Sequence changes at the interface of a two-helix minibinder and a hemerythrin-like domain

The surface covered by the binder is a helical face of a hemerythrin-like domain-containing protein from Planctomycetota, together with the start of its chain and a short loop. It is mixed in character: greasy side chains lie among several arginines and histidines, with a few acidic residues near the edges. The sequence used for the target, which may be one domain of the full protein, was: MEHRILDHVKQALRVTLDWKAPAIGMPRKMASVQFTTKSFARHLLRMMDLEEQDGYMAVVLEEKPHLEHRVRQLERQHRNFRNTLGELAPHIEAMQALPEDEFEFISSRILELLDRVDQHDLEEVELLQETLLCDVGGEG

The binder was a minibinder of 63 residues, folded as two helices joined by a short turn. The starting sequence was: SDEEAKQERIRGLKIAIRRLKKIIEEAEEEVERTGDEELEESAEDLKELRAFLIKQLKEIEAL

Backbone model:
Amino acid sequence: MEHRILDHVKQALRVTLDWKAPAIGMPRKMASVQFTTKSFARHLLRMMDLEEQDGYMAVVLEEKPHLEHRVRQLERQHRNFRNTLGELAPHIEAMQALPEDEFEFISSRILELLDRVDQHDLEEVELLQETLLCDVGGEG
Amino acid sequence: SDEEAKQERIRGLKIAIRRLKKIIEEAEEEVERTGDEELEESAEDLKELRAFLIKQLKEIEAL
């Protein structure tokens, strides 16, 4: 459920970031991106905490040791997401006071984070699919 | 044009608001079934996000 929730929050955030014209006001765009990014950050952190507490990574490590590097990559990505959110946090809190060029730079950083989370989700699905399949070379 | 960009924004917001309604309903049904407190907190956060976006939509439509 939390992964599906995050998908919808990511979509909402992409909608707020897709501002092309000043017709509805830069202050409104900044406020919308700020609020929605804060929501995204809470759901991302909650999802990562849940996945780490659920223990599926620990189960993979014990039962499928050949997948260890994949699990460690996912764990590293979780740390990278937390670090990126920490770096962005003060800019997000002050977003409505940012110069326009700085707002656009921070917005591009948020878009890059969204893309990395999408890729992380794909890699996680792929790992789970491989965990459900027997090793082709090892099953003899 | 600026008006086309504004209408595209309105359409995107309406779609996002509609999709959030559906996932909120699904989350609340699961909370009722399971009693999952962390999911309940997620559902409440989603409702706050949806309410915020509805407010933005109304303000944009009033321009």

In the starting model, the binder's first helix ran over target residues between Met1 and Ile24. Its Arg9 lay on target Trp19 and Ile24, Ala16 on Ala12, and Ile23 on Arg4, Ile5 and His8. The second helix covered the more basic part of the site. There Glu41 and Asp45 paired with target Arg46, Asp45 also with Arg42, and Glu59 with Arg28, while Leu49 and Phe52 sat against Phe35 and its neighbours.

Every structure and every outcome below was computed by a prediction model, not measured in an assay. Each variant was compared with the working design, the best version at that point.

The first variant carried glutamate in place of Arg9, leucine in place of Arg19 and glutamate in place of Phe52, and was predicted to match the working design in binding the target. Glu9 kept contact with target Trp19 and gained a salt bridge to Arg28, but binder Glu59 lost its own bridge to that arginine. Leu19 gave up a hydrogen bond to Gln11, and Glu52 kept Phe35 but not Ser32. One charge pair had probably just replaced another. The working design stayed as it was.

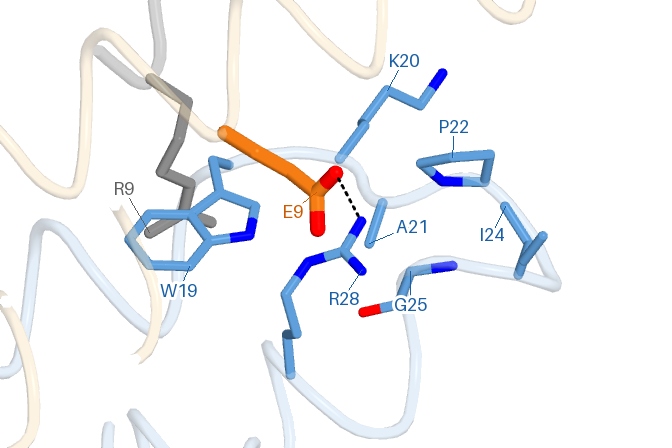
Glutamate in place of Arg9, with the old side chain in gray, the new one in orange and target residues including Trp19, Ala21 and Arg28 in blue. Dashes in these pictures mark polar contacts in a single prediction; the text follows the consensus of the predictions, so the two can differ.

Valine in place of Ala16 and lysine in place of Glu30, both on the first helix, were together likely beneficial for binding the target, relative to the working design. Ala16 had touched only target Ala12; Val16 reached Gln11, Ala12 and Val15. Residue 30 went from resting on Met1 to a marginal contact. The larger greasy side chain at 16 plausibly helped, though the two edits were not separated. Both were carried forward.

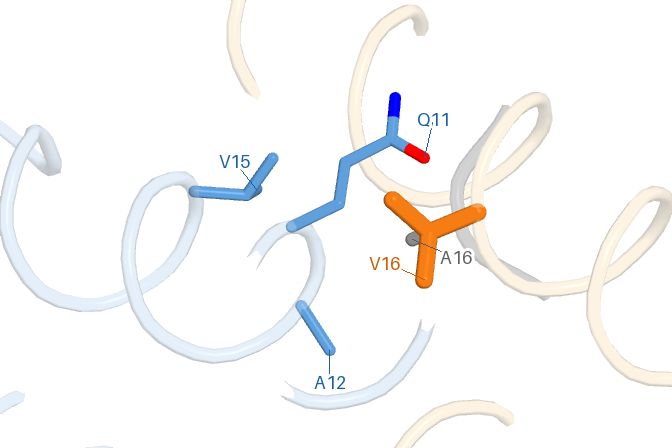
Valine in place of Ala16, beside target Gln11, Ala12 and Val15.

Against the target, the variant with serine in place of Gly12, aspartate in place of Glu26 and isoleucine in place of Glu41 was predicted to perform on par with the working design. Ser12 settled against target Val15, and Asp26 kept the salt bridge to Arg4, as its unchanged charge would allow. Ile41 lost the bridge to Arg46 and kept only a slight contact there. The working design was retained.

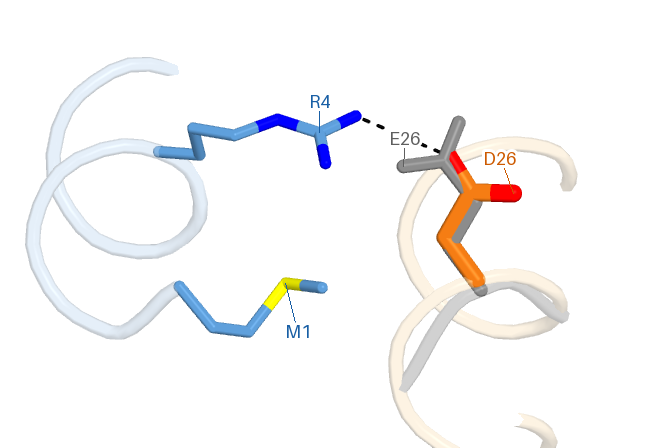
Aspartate in place of Glu26, near target Met1 and Arg4.

Next, the binder carried phenylalanine in place of Glu41 and isoleucine in place of Glu59, and was predicted to underperform the working design. Both residues lie on the second helix, and both had held salt bridges, to target Arg46 and Arg28 respectively. The new side chains still lay against those arginines but could not pair with their charge. Losing two charge pairs at once may explain the drop; neither edit was tested alone. The variant was set aside.

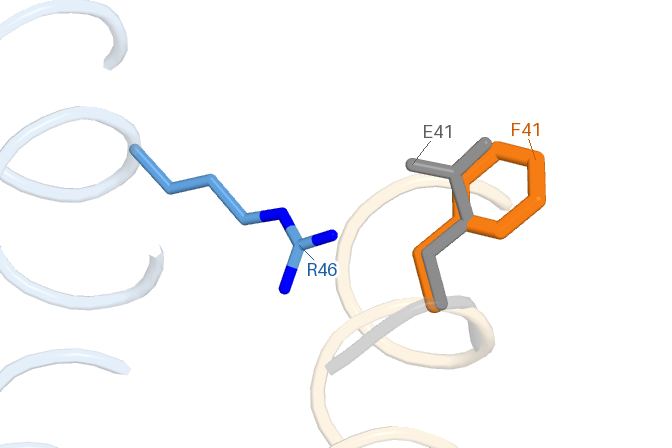
Phenylalanine in place of Glu41, against target Arg46.

Leucine in place of Val16 and phenylalanine in place of Glu48 were together likely detrimental to binding the target, relative to the working design. Leu16 touched the same three target residues as valine had, Gln11, Ala12 and Val15, and Phe48 made no more of Phe35 than the slight contact glutamate had made. The contacts therefore do not explain the loss. Val16 and Glu48 were kept.

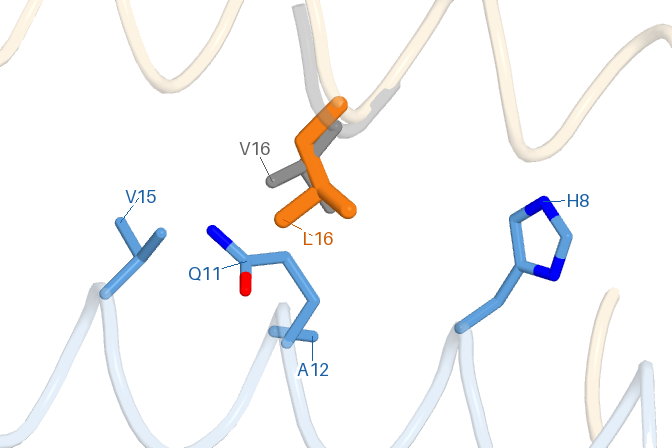
Leucine in place of Val16, with target His8, Gln11, Ala12 and Val15.

Against the target, the variant with tyrosine in place of Lys30 and asparagine in place of Leu63 was predicted to perform on par with the working design. Lys30 had only grazed target Met1, and Leu63, at the loose end of the chain, had only grazed Ala23, Ile24 and Arg28. Neither replacement held a steady contact. With so little at stake at either site, a neutral result is unsurprising. The working design did not change.

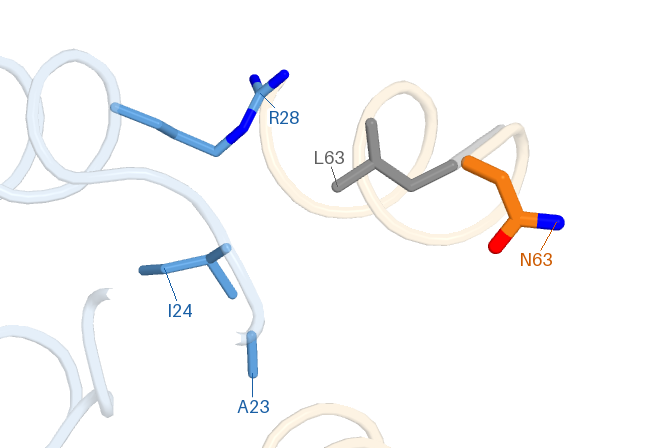
Asparagine in place of Leu63, near target Ala23, Ile24 and Arg28.

A further variant had glycine in place of Ala5, tyrosine in place of Glu26 and glutamate in place of Leu53, and was predicted to match the working design. Tyr26 exchanged the salt bridge with target Arg4 for packing against Met1 and Arg4. The backbone at Gly5 hydrogen-bonded to Trp19, and Glu53 to Thr36. Elsewhere, binder Arg9 lost its salt bridge to Asp18 but gained hydrogen bonds to Thr16 and Ser32. These gains and losses may have cancelled. None of the edits was adopted.

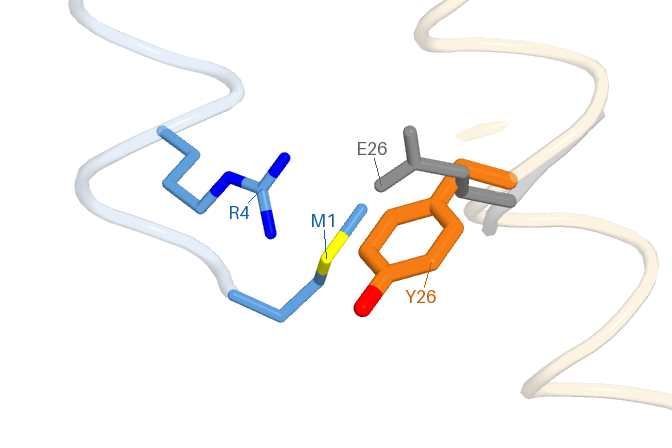
Tyrosine in place of Glu26, beside target Met1 and Arg4.

Tryptophan in place of Asp45, tyrosine in place of Leu46 and tyrosine in place of Leu63 were together likely far more detrimental to binding the target than the working design's own residues. Asp45 had bridged target Arg42 and Arg46, and Leu46 had packed against Ile5 and His43. The model gave no trustworthy placement for this variant, so its new contacts cannot be read. Replacing an acid between two arginines with a bulky neutral ring may have contributed. The working design stood.

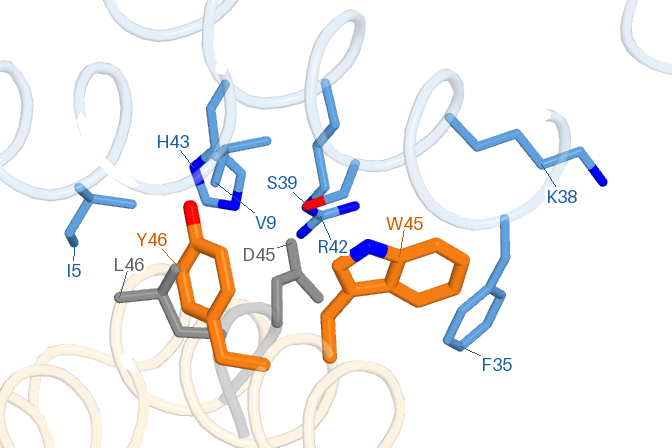
Tryptophan in place of Asp45 and tyrosine in place of Leu46, with target residues including Ile5, Arg42 and His43.

Against the target, the variant with aspartate in place of Glu38, arginine in place of Glu41 and isoleucine in place of Glu48 was predicted to perform on par with the working design. Asp38 packed against target Leu50 and Ile48 against Phe35, while binder Gln56 gained a hydrogen bond to Ser32. Arg41, however, put a positive charge close to target Arg46. The new contacts may have offset that repulsion. The working design was left alone.

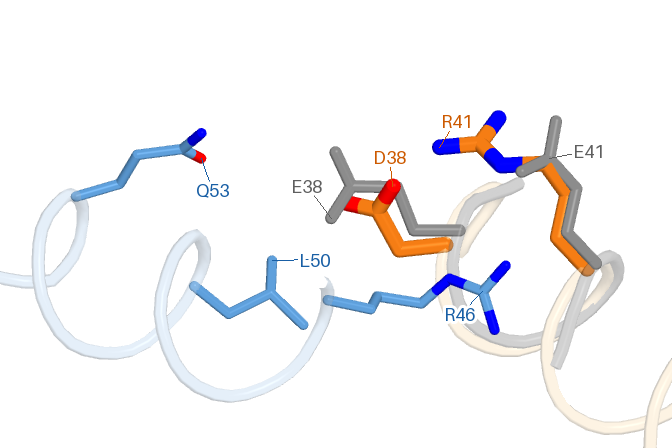
Aspartate in place of Glu38 and arginine in place of Glu41, near target Arg46, Leu50 and Gln53.

The following variant carried leucine in place of Val16, leucine in place of Ala27 and tyrosine in place of Asp45, and was predicted to underperform the working design by a large margin. Val16 had filled the patch at target Gln11, Ala12 and Val15, Ala27 had skimmed Met1 and Ile5, and Asp45 had bridged Arg42 and Arg46. Again the predicted placement was too uncertain for contacts to be compared. Loss of the acid at 45 is a plausible factor, but not an isolated one. All three residues were restored.

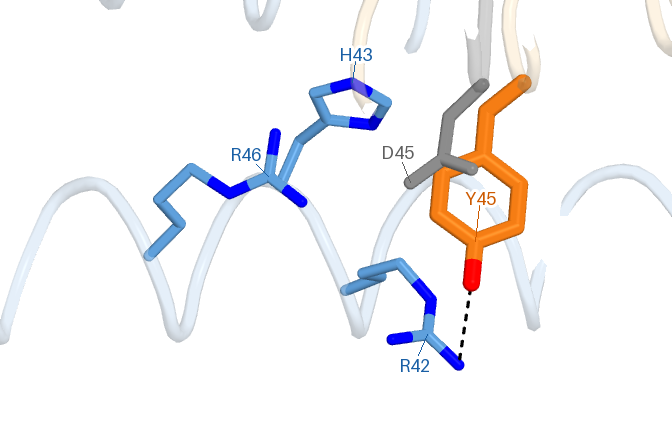
Tyrosine in place of Asp45, near target Arg42, His43 and Arg46.

Glutamate in place of Ala5, threonine in place of Glu38 and alanine in place of Glu59 were together likely beneficial for binding the target, relative to the working design. Glu5 packed against target Lys20 and Ala23, and Thr38 against Arg46 and Leu50. Ala59 gave up the salt bridge to Arg28, but binder Gln56 now hydrogen-bonded to that arginine, and Glu48 bridged Arg42 and packed on Phe35. The added contacts may have outweighed the lost charge pair, with credit shared among the edits. All three were carried forward.

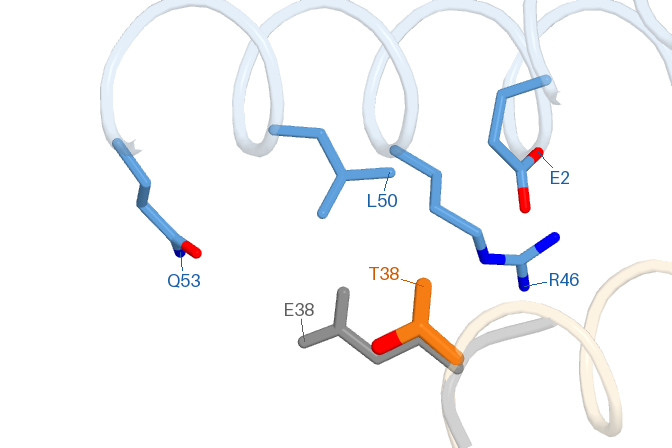
Threonine in place of Glu38, near target Glu2, Arg46, Leu50 and Gln53.

Against the target, the variant with lysine in place of Leu39 and asparagine in place of Ser42 was predicted to perform worse than the working design. Lys39 formed a salt bridge with target Glu2 but no longer packed on Met1. Asn42 kept the hydrogen bonds to Glu2 and Arg46 and added contact with Ile5 and His43, while Thr38 lost Arg46. Giving up a greasy contact at Met1 for a charged one may have cost more than it returned. The variant was not kept.

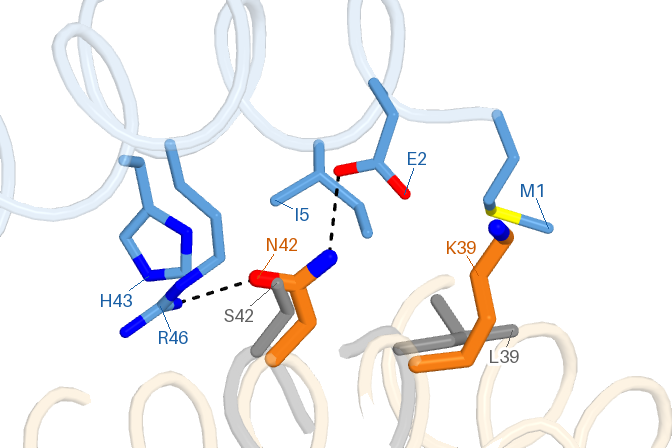
Lysine in place of Leu39 and asparagine in place of Ser42, with target Met1, Glu2, Ile5, His43 and Arg46.

Another variant, with arginine in place of Glu5, glutamate in place of Ser42 and tyrosine in place of Phe52, was predicted to underperform the working design. Arg5 kept only a slight contact with target Ala23. Glu42 packed against Ile5, His43 and Arg46 but lay close to the like charge of Glu2, where serine had hydrogen-bonded. Tyr52 kept Ser32 and Phe35 and added hydrogen bonds to the backbone of Ala31 and Ser32. Repulsion at Glu2 is one likely cost. The earlier residues were kept.

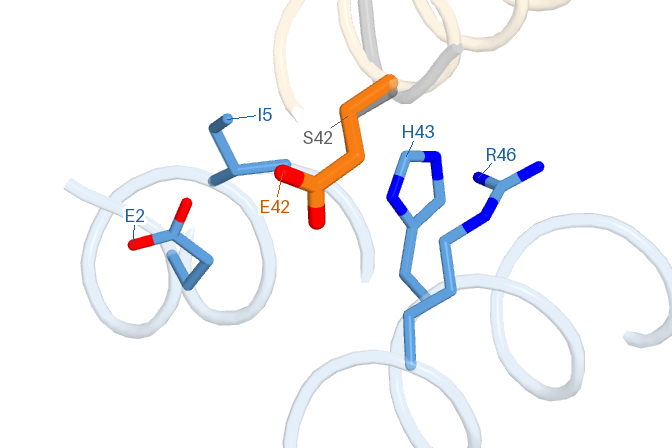
Glutamate in place of Ser42, near target Glu2, Ile5, His43 and Arg46.

Methionine in place of Ile23, phenylalanine in place of Glu48 and glutamine in place of Leu63 were together likely neutral for binding the target, relative to the working design. Met23, similar in size and greasiness, touched the same target residues as isoleucine: Met1, Arg4, Ile5 and His8. Phe48 lost the salt bridge to Arg42 and most of its contact with Phe35, while Gln63 hydrogen-bonded to the backbone of Ala23. The working design was unchanged.

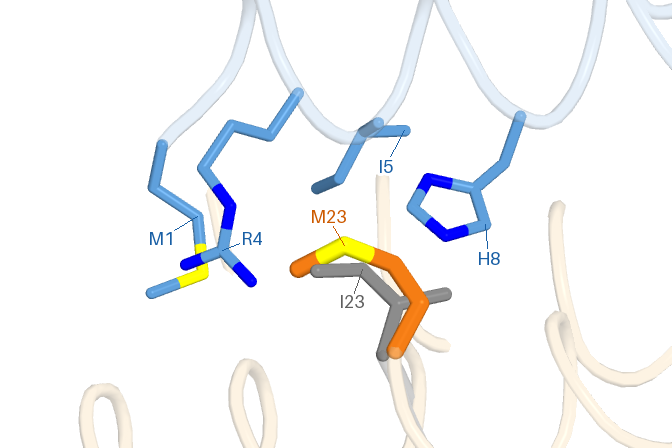
Methionine in place of Ile23, among target Met1, Arg4, Ile5 and His8.

Against the target, the variant with phenylalanine in place of Val16 and valine in place of Asp45 was predicted to perform far worse than the working design. Phe16 gained target His8 but lost Val15. Val45 still lay on Arg42 and reached Ser39, yet both salt bridges, to Arg42 and Arg46, were gone. Nearby, binder Leu46 lost His43 and Leu49 lost Ser39. The missing negative charge probably mattered, though Phe16 may also have contributed. Neither edit was taken up.

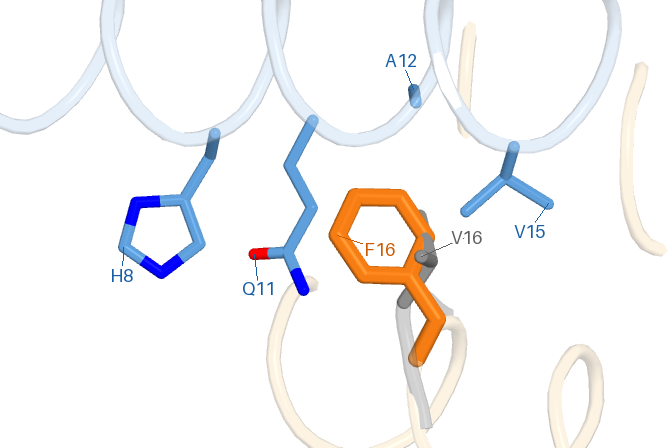
Phenylalanine in place of Val16, with target His8, Gln11, Ala12 and Val15.

The binder was next modelled with leucine in place of Glu26 and asparagine in place of Glu48, and was predicted to match the working design. Leu26 lost the salt bridge to target Arg4 and only skimmed Met1; Asn48 lost the bridge to Arg42 and most of its contact with Phe35. The contacts alone would have suggested a loss, so these two charge pairs may add little here. The glutamates stayed in place.

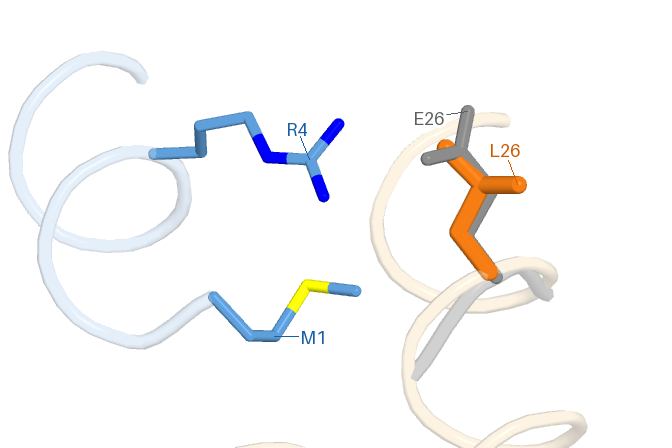
Leucine in place of Glu26, near target Met1 and Arg4.

Isoleucine in place of Glu48 and threonine in place of Leu53 were together likely neutral for binding the target, relative to the working design. Ile48 kept its packing on target Phe35 without the salt bridge to Arg42. Thr53 lost the slight contacts leucine had made with Ala12, Thr16 and Thr36. Binder Arg9 also lost its bridge to Asp18, and Gln56 exchanged Arg28 for Ser32. The retained greasy contact at Phe35 may have softened these losses. The working design was retained.

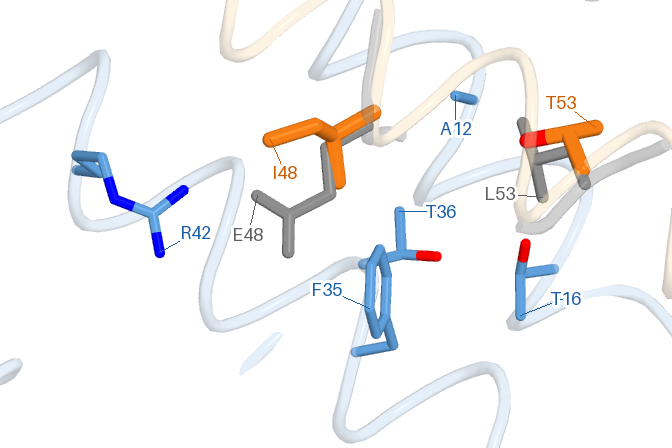
Isoleucine in place of Glu48 and threonine in place of Leu53, near target Ala12, Thr16, Phe35, Thr36 and Arg42.

Against the target, the variant with glutamine in place of Arg9, arginine in place of Ser42 and histidine in place of Leu49 was predicted to perform far worse than the working design. Gln9 lost the salt bridge to target Asp18, though it hydrogen-bonded to the backbone of Ala21 and Ala23. Arg42 lost the hydrogen bonds to Glu2 and Arg46 and packed on His43. His49 hydrogen-bonded to Thr36 and Ser39 but no longer touched Val9. A more polar ring may suit this largely greasy pocket poorly, but the three edits cannot be told apart. The variant was dropped.

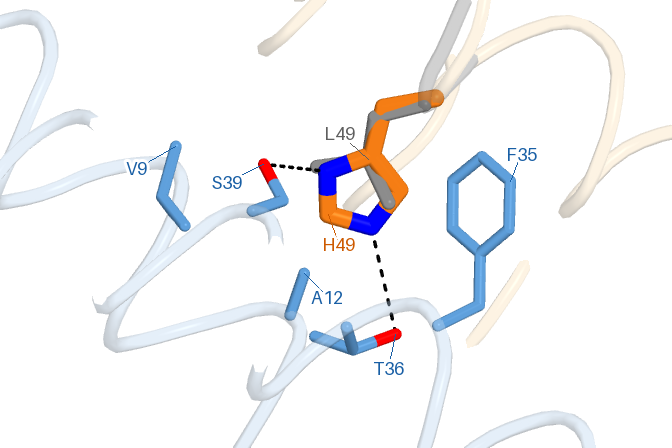
Histidine in place of Leu49, with target Val9, Ala12, Phe35, Thr36 and Ser39.

The best design overall was therefore the one carrying Glu5, Val16, Lys30, Thr38 and Ala59. It was predicted to bind better than the starting design, with a confidently modelled interface. Its sequence was: SDEEEKQERIRGLKIVIRRLKKIIEEAEEKVERTGDETLEESAEDLKELRAFLIKQLKAIEAL

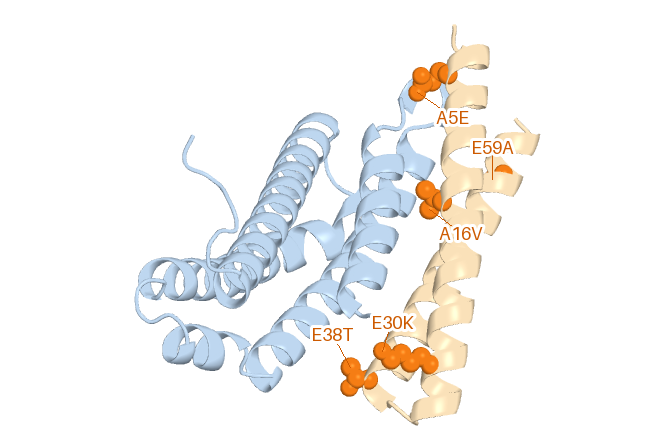
The whole final complex, with the target in pale blue, the binder in pale orange and the side chains that differ from the start as orange spheres.

For this target, the predictions favored a binder with a compact greasy side chain at 16, acid at 45 and a greasy core along the second helix. Valine at 16 belonged to an improvement, whereas leucine and phenylalanine there appeared only in variants that lost, always with other edits. Asp45, facing target Arg42 and Arg46, seemed the residue least safely changed: tryptophan, tyrosine and valine all came with large losses, though never alone. Leu39 on Met1 and Leu49 near Val9 and Phe35 were best left greasy, on the evidence of one combined variant each. Ser42 suited the space between Glu2 and Arg46; asparagine, glutamate and arginine there all accompanied losses.

Other positions looked more forgiving. Glu26 accepted aspartate, tyrosine or leucine without a predicted change, and Ile23 accepted methionine. Glu48 tolerated isoleucine and asparagine, while phenylalanine there was neutral in one combination and part of a loss in another. Glu41 likewise tolerated isoleucine or arginine, but phenylalanine there came with a loss when Glu59 was also replaced. Glu5, Thr38 and Ala59 were favored as a group, without showing which mattered most. The predictions thus advise against removing the acid facing Arg42 and Arg46, enlarging residue 16 beyond valine, or placing polar groups where the target offers a greasy surface.